# A helical minibinder for an AAA+ ATPase domain

The site on this AAA+ ATPase domain-containing protein poses a mixed chemical problem. A helix and neighbouring strands offer nonpolar side chains, while the bordering loops present arginines and backbone hydrogen-bonding groups. A small binder has to meet both kinds of surface in a single orientation. The structures described here came from computation, and every gain, loss or unchanged result is likewise an estimate, with nothing measured.

Target sequence: MASVILYGPPGSGKTTLAALVSQATGRRFEALSALSAGVKEVRAVIDEARRGLLAGEQTVLFIDEVHRFSKTQQDALLSAVENRVVLLVAATTENPSFAVVAPLLSRSLILQLRPLTPTTFGSSCSVRSRIPAGSAGAWW

Starting binder sequence: ESEHEKLRAVLIDFFRNVDSNNPDVLRIADEFARRAETAGSPADLGDIFFEFLEAAEAAQERRNQ

Backbone model:
Amino acid sequence: MASVILYGPPGSGKTTLAALVSQATGRRFEALSALSAGVKEVRAVIDEARRGLLAGEQTVLFIDEVHRFSKTQQDALLSAVENRVVLLVAATTENPSFAVVAPLLSRSLILQLRPLTPTTFGSSCSVRSRIPAGSAGAWW
Amino acid sequence: ESEHEKLRAVLIDFFRNVDSNNPDVLRIADEFARRAETAGSPADLGDIFFEFLEAAEAAQERRNQ
Repeated sequence: MASVILYGPPGSGKTTLAALVSQATGRRFEALSALSAGVKEVRAVIDEARRGLLAGEQTVLFIDEVHRFSKTQQDALLSAVENRVVLLVAATTENPSFAVVAPLLSRSLILQLRPLTPTTFGSSCSVRSRIPAGSAGAWW
Repeated sequence: ESEHEKLRAVLIDFFRNVDSNNPDVLRIADEFARRAETAGSPADLGDIFFEFLEAAEAAQERRNQ
């Protein structure tokens, strides 16, 4: 198992899922965000995961909004993914072909998640507030 | 809700929301959603998730060959 990219809209429970399946199977779970994680933090998590492997611990590394990671941050992941030091679960709302560096993309399973459908029928209700000039009650 | 039922619900929602241009991946997601409905423990549900990743990867690799 190499890495998986979850391509889909925000709010679909990706972090919660990754955390729960990791806990249920005795895996370490680490989450990083582009807003708070630099290259040093990425390397630190990888070093900790490598030490965990020596103790028989598997690590799931979740990265939200991987499209916001720089090339340098993504490159720091390459050897850990390639050598199976971590299972990378990366989430993005952007097209992975443009958001993810080619070496990481080529090692990844891309799973597309359905986009959230806007509440279009609710929006149609605002059209009805034009008043029911075509109001059937009147059909007048 | 119990930890077991929370994981079950989240996992089934994940499988139901998988979309792909690979019909084998779609079929595998549907099959694994059904397995998650009857899984007896959180560990079994977790194993179902990781087994799905392996099955989906294998299906994608077969298509790329």

At the outset, the binder's first and third helices lay against the nonpolar surface, and the turn after its first helix ran beside the target's Gln112 to Arg114. Each design was made from the running best, initially the starting binder, and compared with it. All replacements are in the binder.

## The third helix and the nonpolar surface

The first design combined p.Phe50Ile and p.Glu54Lys. Phe50 had rested against the target's Val21, Thr25, Arg27, Val60 and Leu87, while Glu54 had touched its Met1 and hydrogen-bonded to that residue's backbone. The result was a large predicted loss. The binder shifted, Ile50 kept only the target's Val21 and Arg27, and Lys54 sat near that positively charged arginine. Reduced packing and charge repulsion could both have contributed.

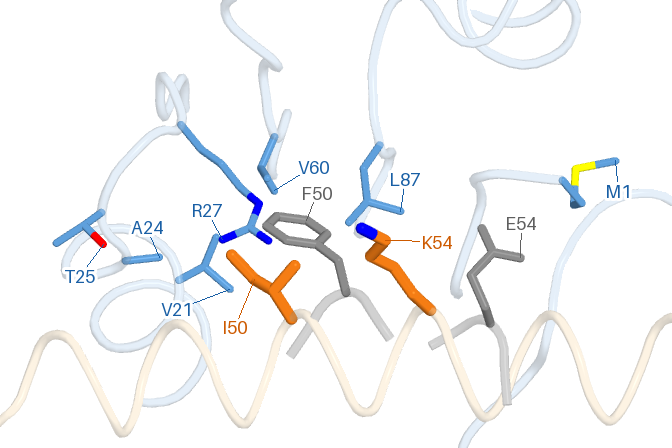
The replacements p.Phe50Ile and p.Glu54Lys near the target's Met1, Val21 and Arg27, with old side chains gray, new ones orange and target residues blue. These views use one predicted model apiece and draw its polar contacts as dashes; only those that persist from model to model count as bonds in the text.

Next came p.Phe49Met with p.Phe50Glu, exchanging the ring that met the target's Leu17 and Val21 along with its broadly engaged neighbour. This produced a large predicted loss. Met49 retained only the target's Val21, and Glu50 only its Thr25. A carboxylate was probably a poor substitute on this mostly nonpolar patch, though the two effects could not be separated.

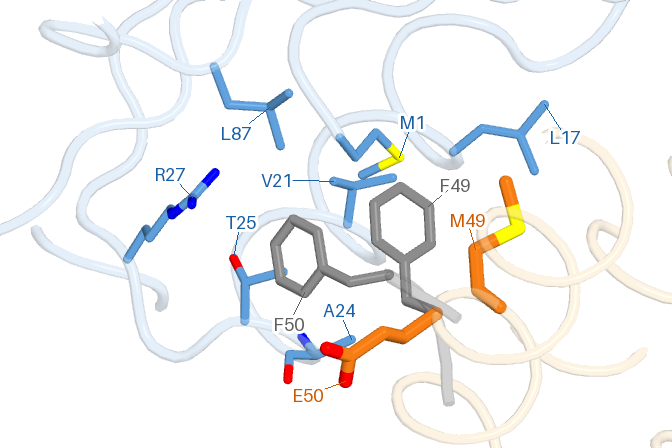
The replacements p.Phe49Met and p.Phe50Glu with the target's Leu17, Val21, Thr25 and Arg27.

## The first helix and the edges of the site

In the design carrying p.Lys6Tyr and p.Pro42Trp, the original lysine had leaned on the target's Leu20 and the proline had grazed its Ala24. A predicted loss followed. Tyr6 reached the target's Thr16, Leu20, Phe121 and Val127, and Trp42 covered its Leu20 and Ala24. The interface grew, so the contacts did not explain the result.

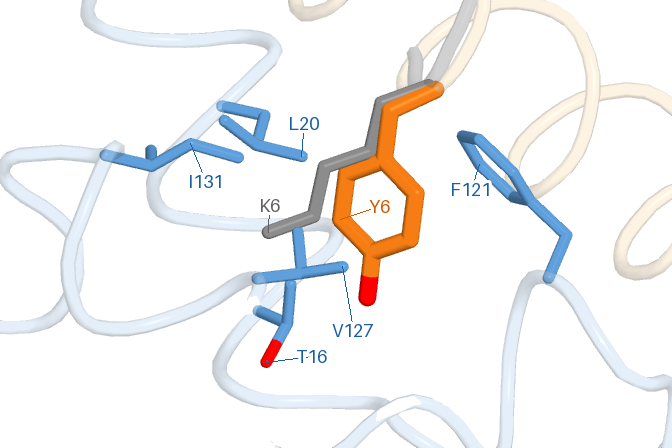
The replacement p.Lys6Tyr near the target's Thr16, Leu20, Phe121 and Val127, with the old binder overlaid on the new pose.

Another design paired p.Arg16Leu with p.Ala56Ser. Arg16 had hydrogen-bonded through its backbone to the target's Arg114, and Ala56 had brushed its Leu109 and Leu111. The prediction was essentially unchanged. Leu16 met the target's Arg128 and Ser56 its Leu109, while the binder's Val18 lost a backbone hydrogen bond to Arg114. New and lost contacts may have balanced, and neither replacement was kept.

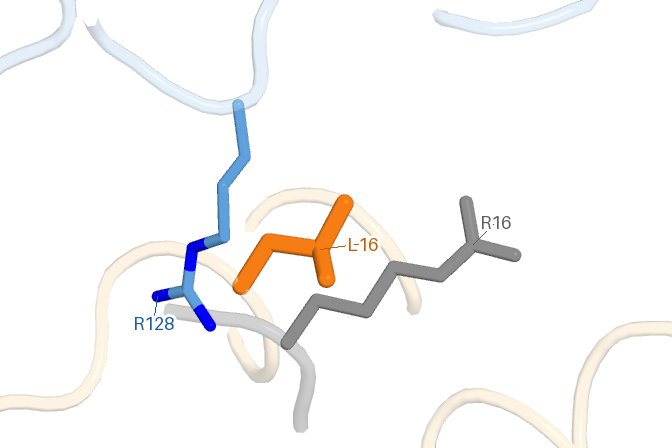
The replacement p.Arg16Leu beside the target's Arg128.

The single replacement p.Val10Gln altered a side chain that had sat against the target's Leu17. It gave a predicted loss. Gln10 only skimmed the target's Thr16, Leu17 and Leu20, and the binder's Phe49 also parted from Leu17. Looser packing around that leucine was the likely cost.

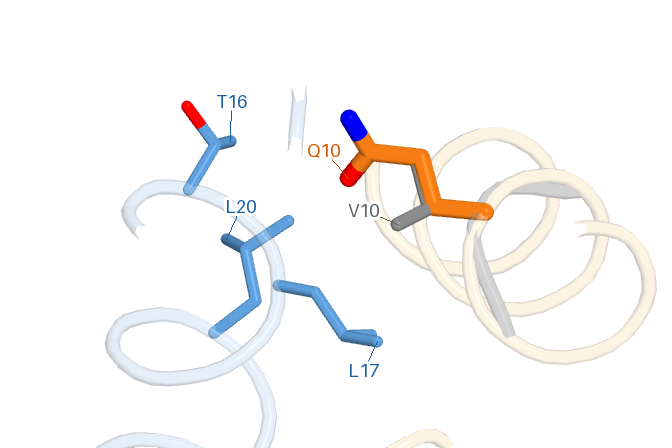
The replacement p.Val10Gln with the target's Thr16, Leu17 and Leu20, the old binder superimposed on the new pose.

## The third helix and the target's N terminus

With p.Leu53Gly, the binder gave up a side chain that had contacted the target's Met1 and Val4. The predicted loss was large. Gly53 made only glancing contact with the target's Met1 and Leu109, and the binder's Glu54 lost its hydrogen bond to Met1, although its Glu57 found the backbone of the target's Ala2. Glycine probably left a gap, and its flexibility may also have weakened the helix.

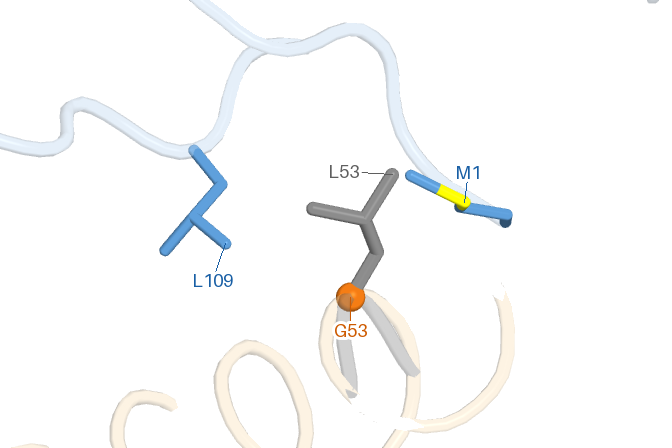
The replacement p.Leu53Gly near the target's Met1 and Leu109, with the old binder laid over the new pose.

The pair p.Gly46Met and p.Glu54Asp changed a glycine lying lightly against the target's Val21 and Thr25, and the glutamate bonded to its Met1. This design showed a large predicted loss. Met46 reached the target's Leu20, Val21 and Ala24, while Asp54 kept the hydrogen bond without the packing. The binder's Lys6 and Leu11 lost their contacts with the target helix. Methionine may have crowded a close approach between helices, but the shorter acid could also have mattered.

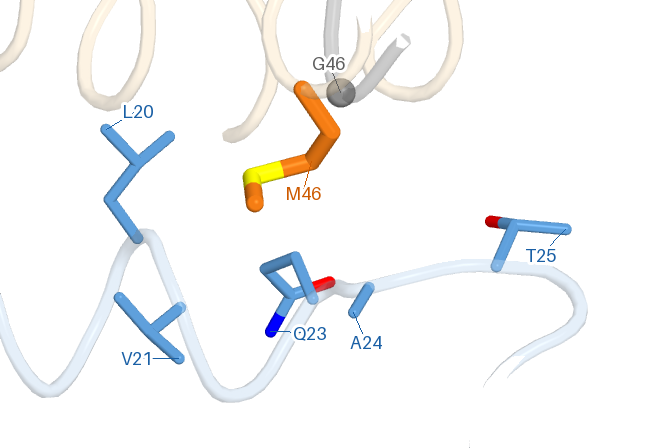
The replacement p.Gly46Met against the target's Leu20, Val21 and Ala24.

Two earlier replacements, p.Phe49Met and p.Glu54Lys, were then combined, removing the ring on the target's Leu17 and Val21 and the acid at its Met1. Together they brought a large predicted loss. The binder moved, Met49 held only the target's Leu17, and Lys54 scarcely reached its Met1. Phe50 was still present in the binder, suggesting that it could not make up for weakened contacts on either side.

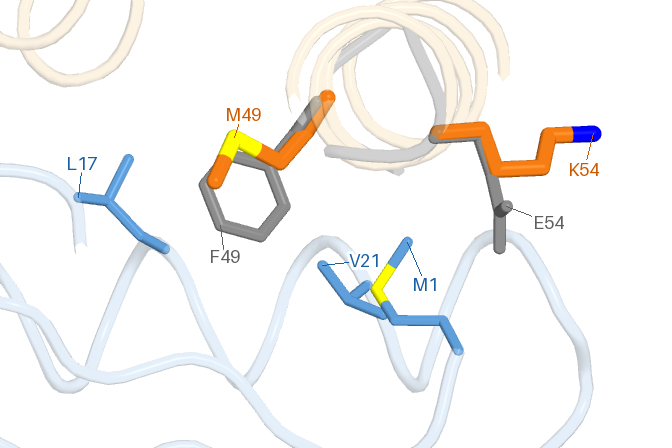
The replacements p.Phe49Met and p.Glu54Lys with the target's Met1, Leu17 and Val21, the old binder overlaid on the new pose.

## The strands and the Arg114 loop

One design joined p.Asp19Glu to p.Phe50Arg. Asp19 had shared a backbone hydrogen bond with the target's Gln112 and touched both it and Arg114, while Phe50 had covered the patch around the target's Val21, Val60 and Leu87. A large predicted loss resulted. In an altered pose, Glu19 formed a salt bridge with Arg114 but lost Gln112, and Arg50 contacted only the target's Arg27. Like charges and an uncovered nonpolar patch may have outweighed the salt bridge.

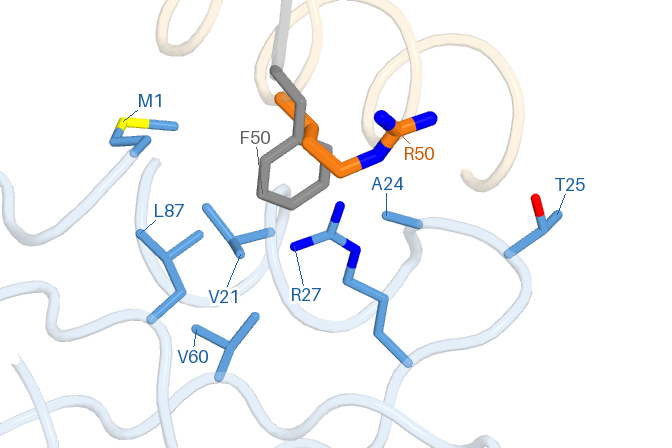
The replacement p.Phe50Arg with the target's Val21, Arg27, Val60 and Leu87.

The replacement p.Phe14Tyr added a hydroxyl to a ring nestled among the target's Leu6, Leu17 and Leu113. That came out as a large predicted loss. Tyr14 touched the same leucines, so the contacts alone offered little explanation. Plausibly, the hydroxyl was shielded from water without finding a hydrogen-bond partner.

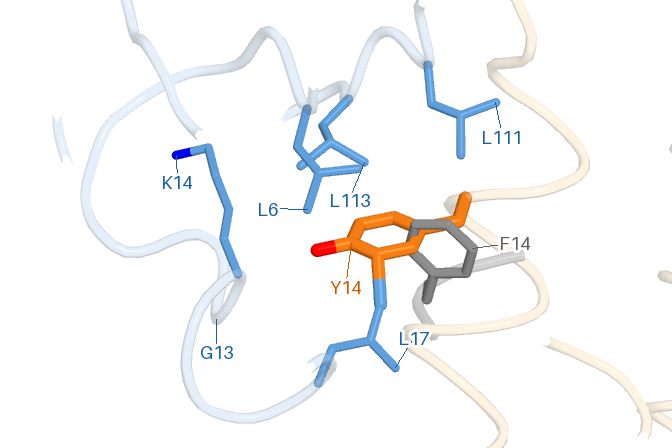
The replacement p.Phe14Tyr among the target's Leu6, Leu17 and Leu113.

In p.Asn17Gln, one methylene was added to a residue whose backbone had hydrogen-bonded with that of the target's Arg114. The outcome was a predicted gain. Gln17 kept that bond, added a side-chain hydrogen bond to the Arg114 backbone, and lay against the target's Leu113 and Leu116. The extra length apparently let the amide reach a partner while the carbons met the leucines. This design became the running best.

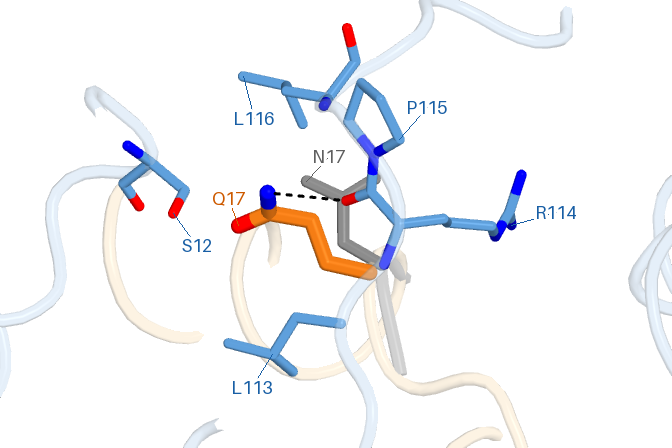
The replacement p.Asn17Gln beside the target's Leu113, Arg114 and Leu116, with the old binder superimposed on the new pose.

## Along the target helix and across to Met1

On the Gln17 background, p.Val10Lys put a long cationic side chain where valine had met the target's Leu17. It registered a predicted loss. Lys10 contacted the target's Thr16 instead, the binder was displaced, and its Leu11 also left Leu17. Uncovering the target's leucine again seemed the likely reason.

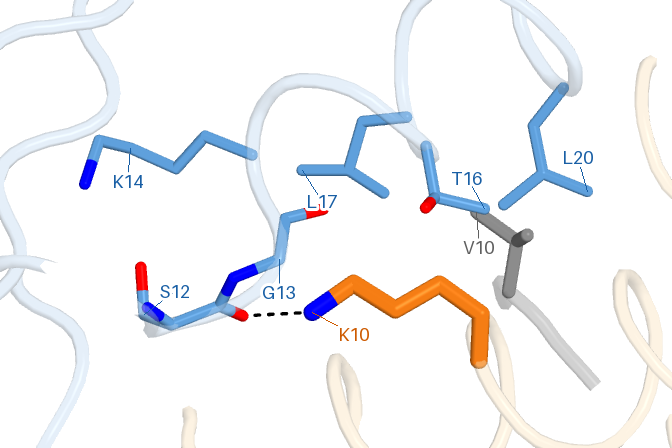
The replacement p.Val10Lys near the target's Thr16, Leu17 and Leu20.

The next design carried p.Leu53Ala and p.Glu57Lys. Both original residues had touched the target's Met1, and Leu53 had also reached its Val4. The pair led to a large predicted loss. Ala53 only grazed the target's Val4 and Leu109, whereas Lys57 lay along its Ala2, Arg107, Ser108 and Leu109 and hydrogen-bonded to the Ser106 backbone. Given the glycine result, lost bulk at binder position 53 was the more likely cause.

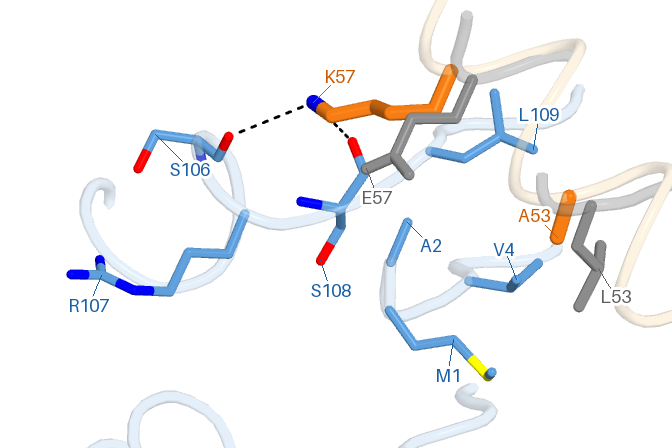
The replacements p.Leu53Ala and p.Glu57Lys with the target's Met1, Val4, Ser106 and Leu109.

With p.Val10Ile, the valine facing the target's Leu17 grew by one carbon. No appreciable change was predicted. Ile10 kept that contact, as might be expected of a similar branched side chain, and the binder's Lys6 left the target's Leu20 without evident cost. Valine stayed in the running best.

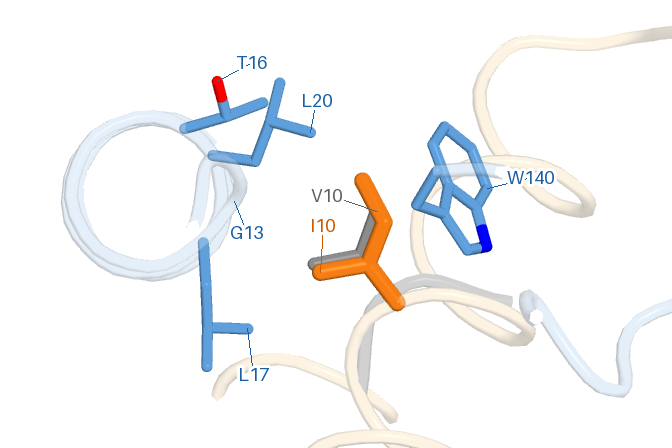
The replacement p.Val10Ile with the target's Thr16, Leu17 and Leu20.

The replacements p.Ala43Phe and p.Phe50Asn came together. Ala43 had been in faint contact with the target's Ala24 and Thr25, and Phe50 had spanned the patch from its Val21 to Leu87. The design suffered a large predicted loss. It could not be placed reliably on the target, so no new contacts could be read. Removing Phe50 was a plausible cause, although the ring at binder position 43 was never tested alone.

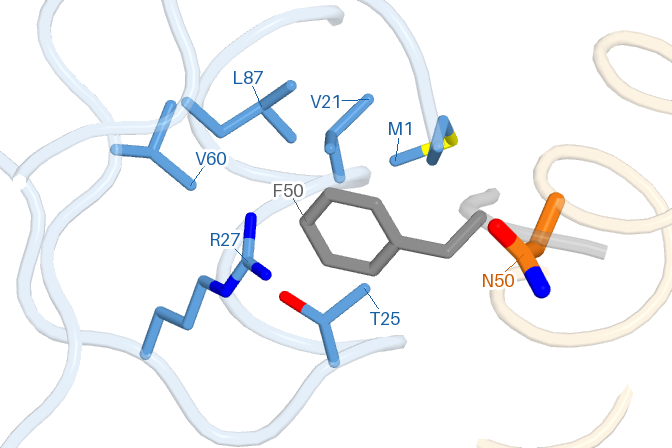
The replacement p.Phe50Asn with the target's Val21, Thr25, Val60 and Leu87.

Another pair, p.Glu3Phe and p.Ala43Arg, changed residues that had only brushed the target helix, Glu3 at its Leu20 and Ala43 at its Ala24 and Thr25. This yielded a predicted gain. Phe3 lay across the target's Leu20, Gln23 and Ala24, Arg43 settled against its Thr25, and the binder's Leu7 picked up the target's Val21. Fuller coverage of the helix probably helped, though neither replacement could be credited alone. Both joined Gln17 in the running best.

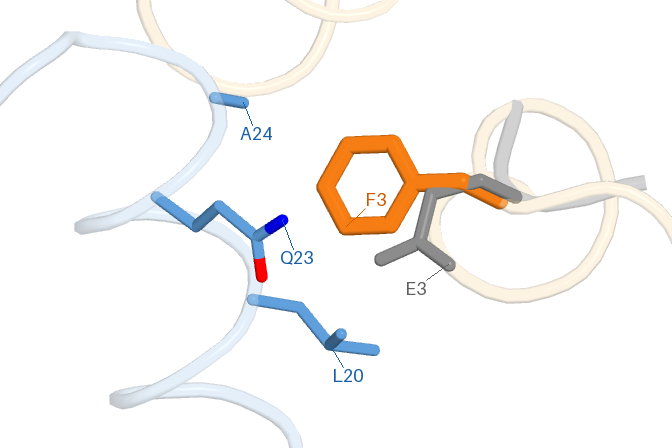
The replacement p.Glu3Phe against the target's Leu20, Gln23 and Ala24.

## The first helix and its adjoining turn

In the design with p.Val10Glu and p.Val18Ile, Val10 had by now been touching the target's Leu17 and Leu20, and the backbone of Val18 had hydrogen-bonded to its Arg114. The predicted effect was neutral. Glu10 kept both leucines and added the target's Thr16, while Ile18 kept its bond and reached the target's Leu111. The binder's Asp19 lost a salt bridge to Arg114, and its Phe52 left Leu111. Position 10 could apparently accept a charge while the leucine contacts held, unless Ile18 masked a cost. Neither replacement was carried forward.

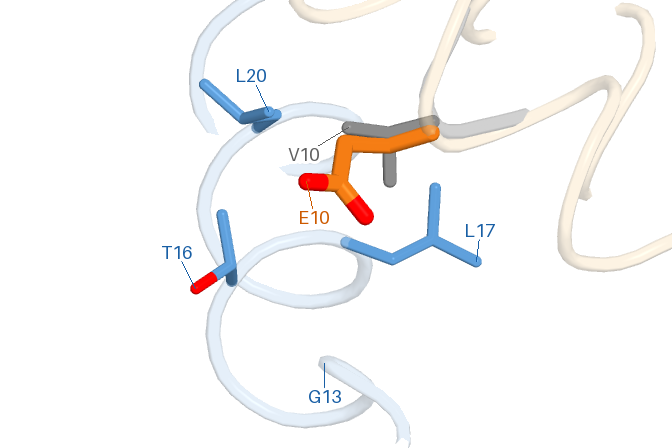
The replacement p.Val10Glu with the target's Thr16, Leu17 and Leu20.

The combination of p.Gln17Leu and p.Phe49Val altered the glutamine that engaged the target's Leu113, Arg114 and Leu116, and the ring on its Leu17 and Val21. A predicted loss was the result. The binder's new leucine preserved the packing and backbone pairing but could not make the side-chain hydrogen bond, and Val49 reached only the target's Val21. Either deficit could have been responsible.

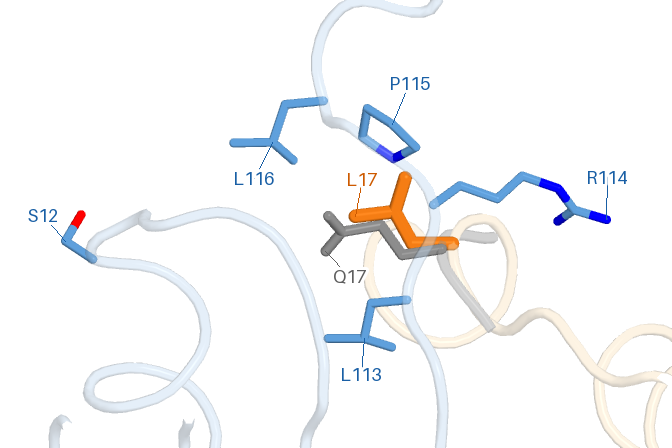
The replacement p.Gln17Leu beside the target's Leu113, Arg114 and Leu116.

## The whole interface

The best design overall carried p.Glu3Phe, p.Asn17Gln and p.Ala43Arg. It represented a predicted gain over the starting binder, and its interface was modelled with confidence.

Final binder sequence: ESFHEKLRAVLIDFFRQVDSNNPDVLRIADEFARRAETAGSPRDLGDIFFEFLEAAEAAQERRNQ

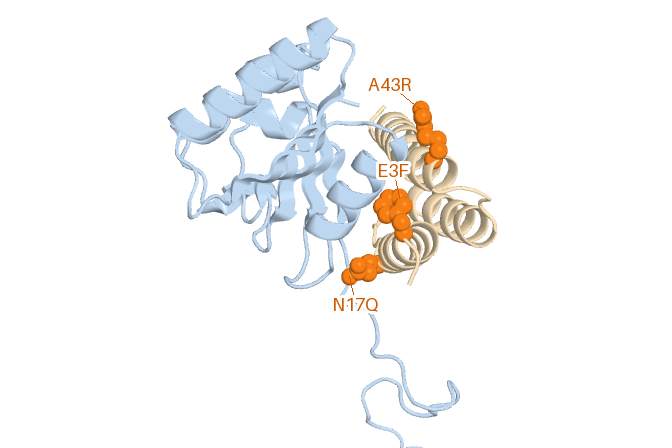
The final complex, with the target pale blue, the binder pale orange and side chains that differ from the start shown as orange spheres.

The predictions favored a nonpolar core built from the binder's Phe14, Phe49, Phe50 and Leu53. The clearest evidence was for a ring without a hydroxyl at position 14, among the target's leucines, and a substantial aliphatic side chain at 53, against its Met1 and Val4. Every design that replaced Phe49, Phe50 or Glu54 showed a predicted loss, though always with a second replacement present. Keeping both rings over the target's Val21, and glutamate at its Met1, was therefore the best-supported choice.

Around that core, the predictions favored glutamine at binder position 17, where it could both touch leucines and hydrogen-bond to the target's Arg114 backbone. They also favored Phe3 and Arg43 together along the target helix. Binder position 10 accepted valine, isoleucine or, alongside Ile18, glutamate, all of which stayed in contact with the target's Leu17.

The predictions argued against glutamine or lysine at binder position 10, tyrosine at 14, very small residues at 53, and positive charge close to the target's Arg27. Added bulk at 6 and 42, or at 46, appeared only in designs with predicted losses, so a larger contact surface was not enough on its own.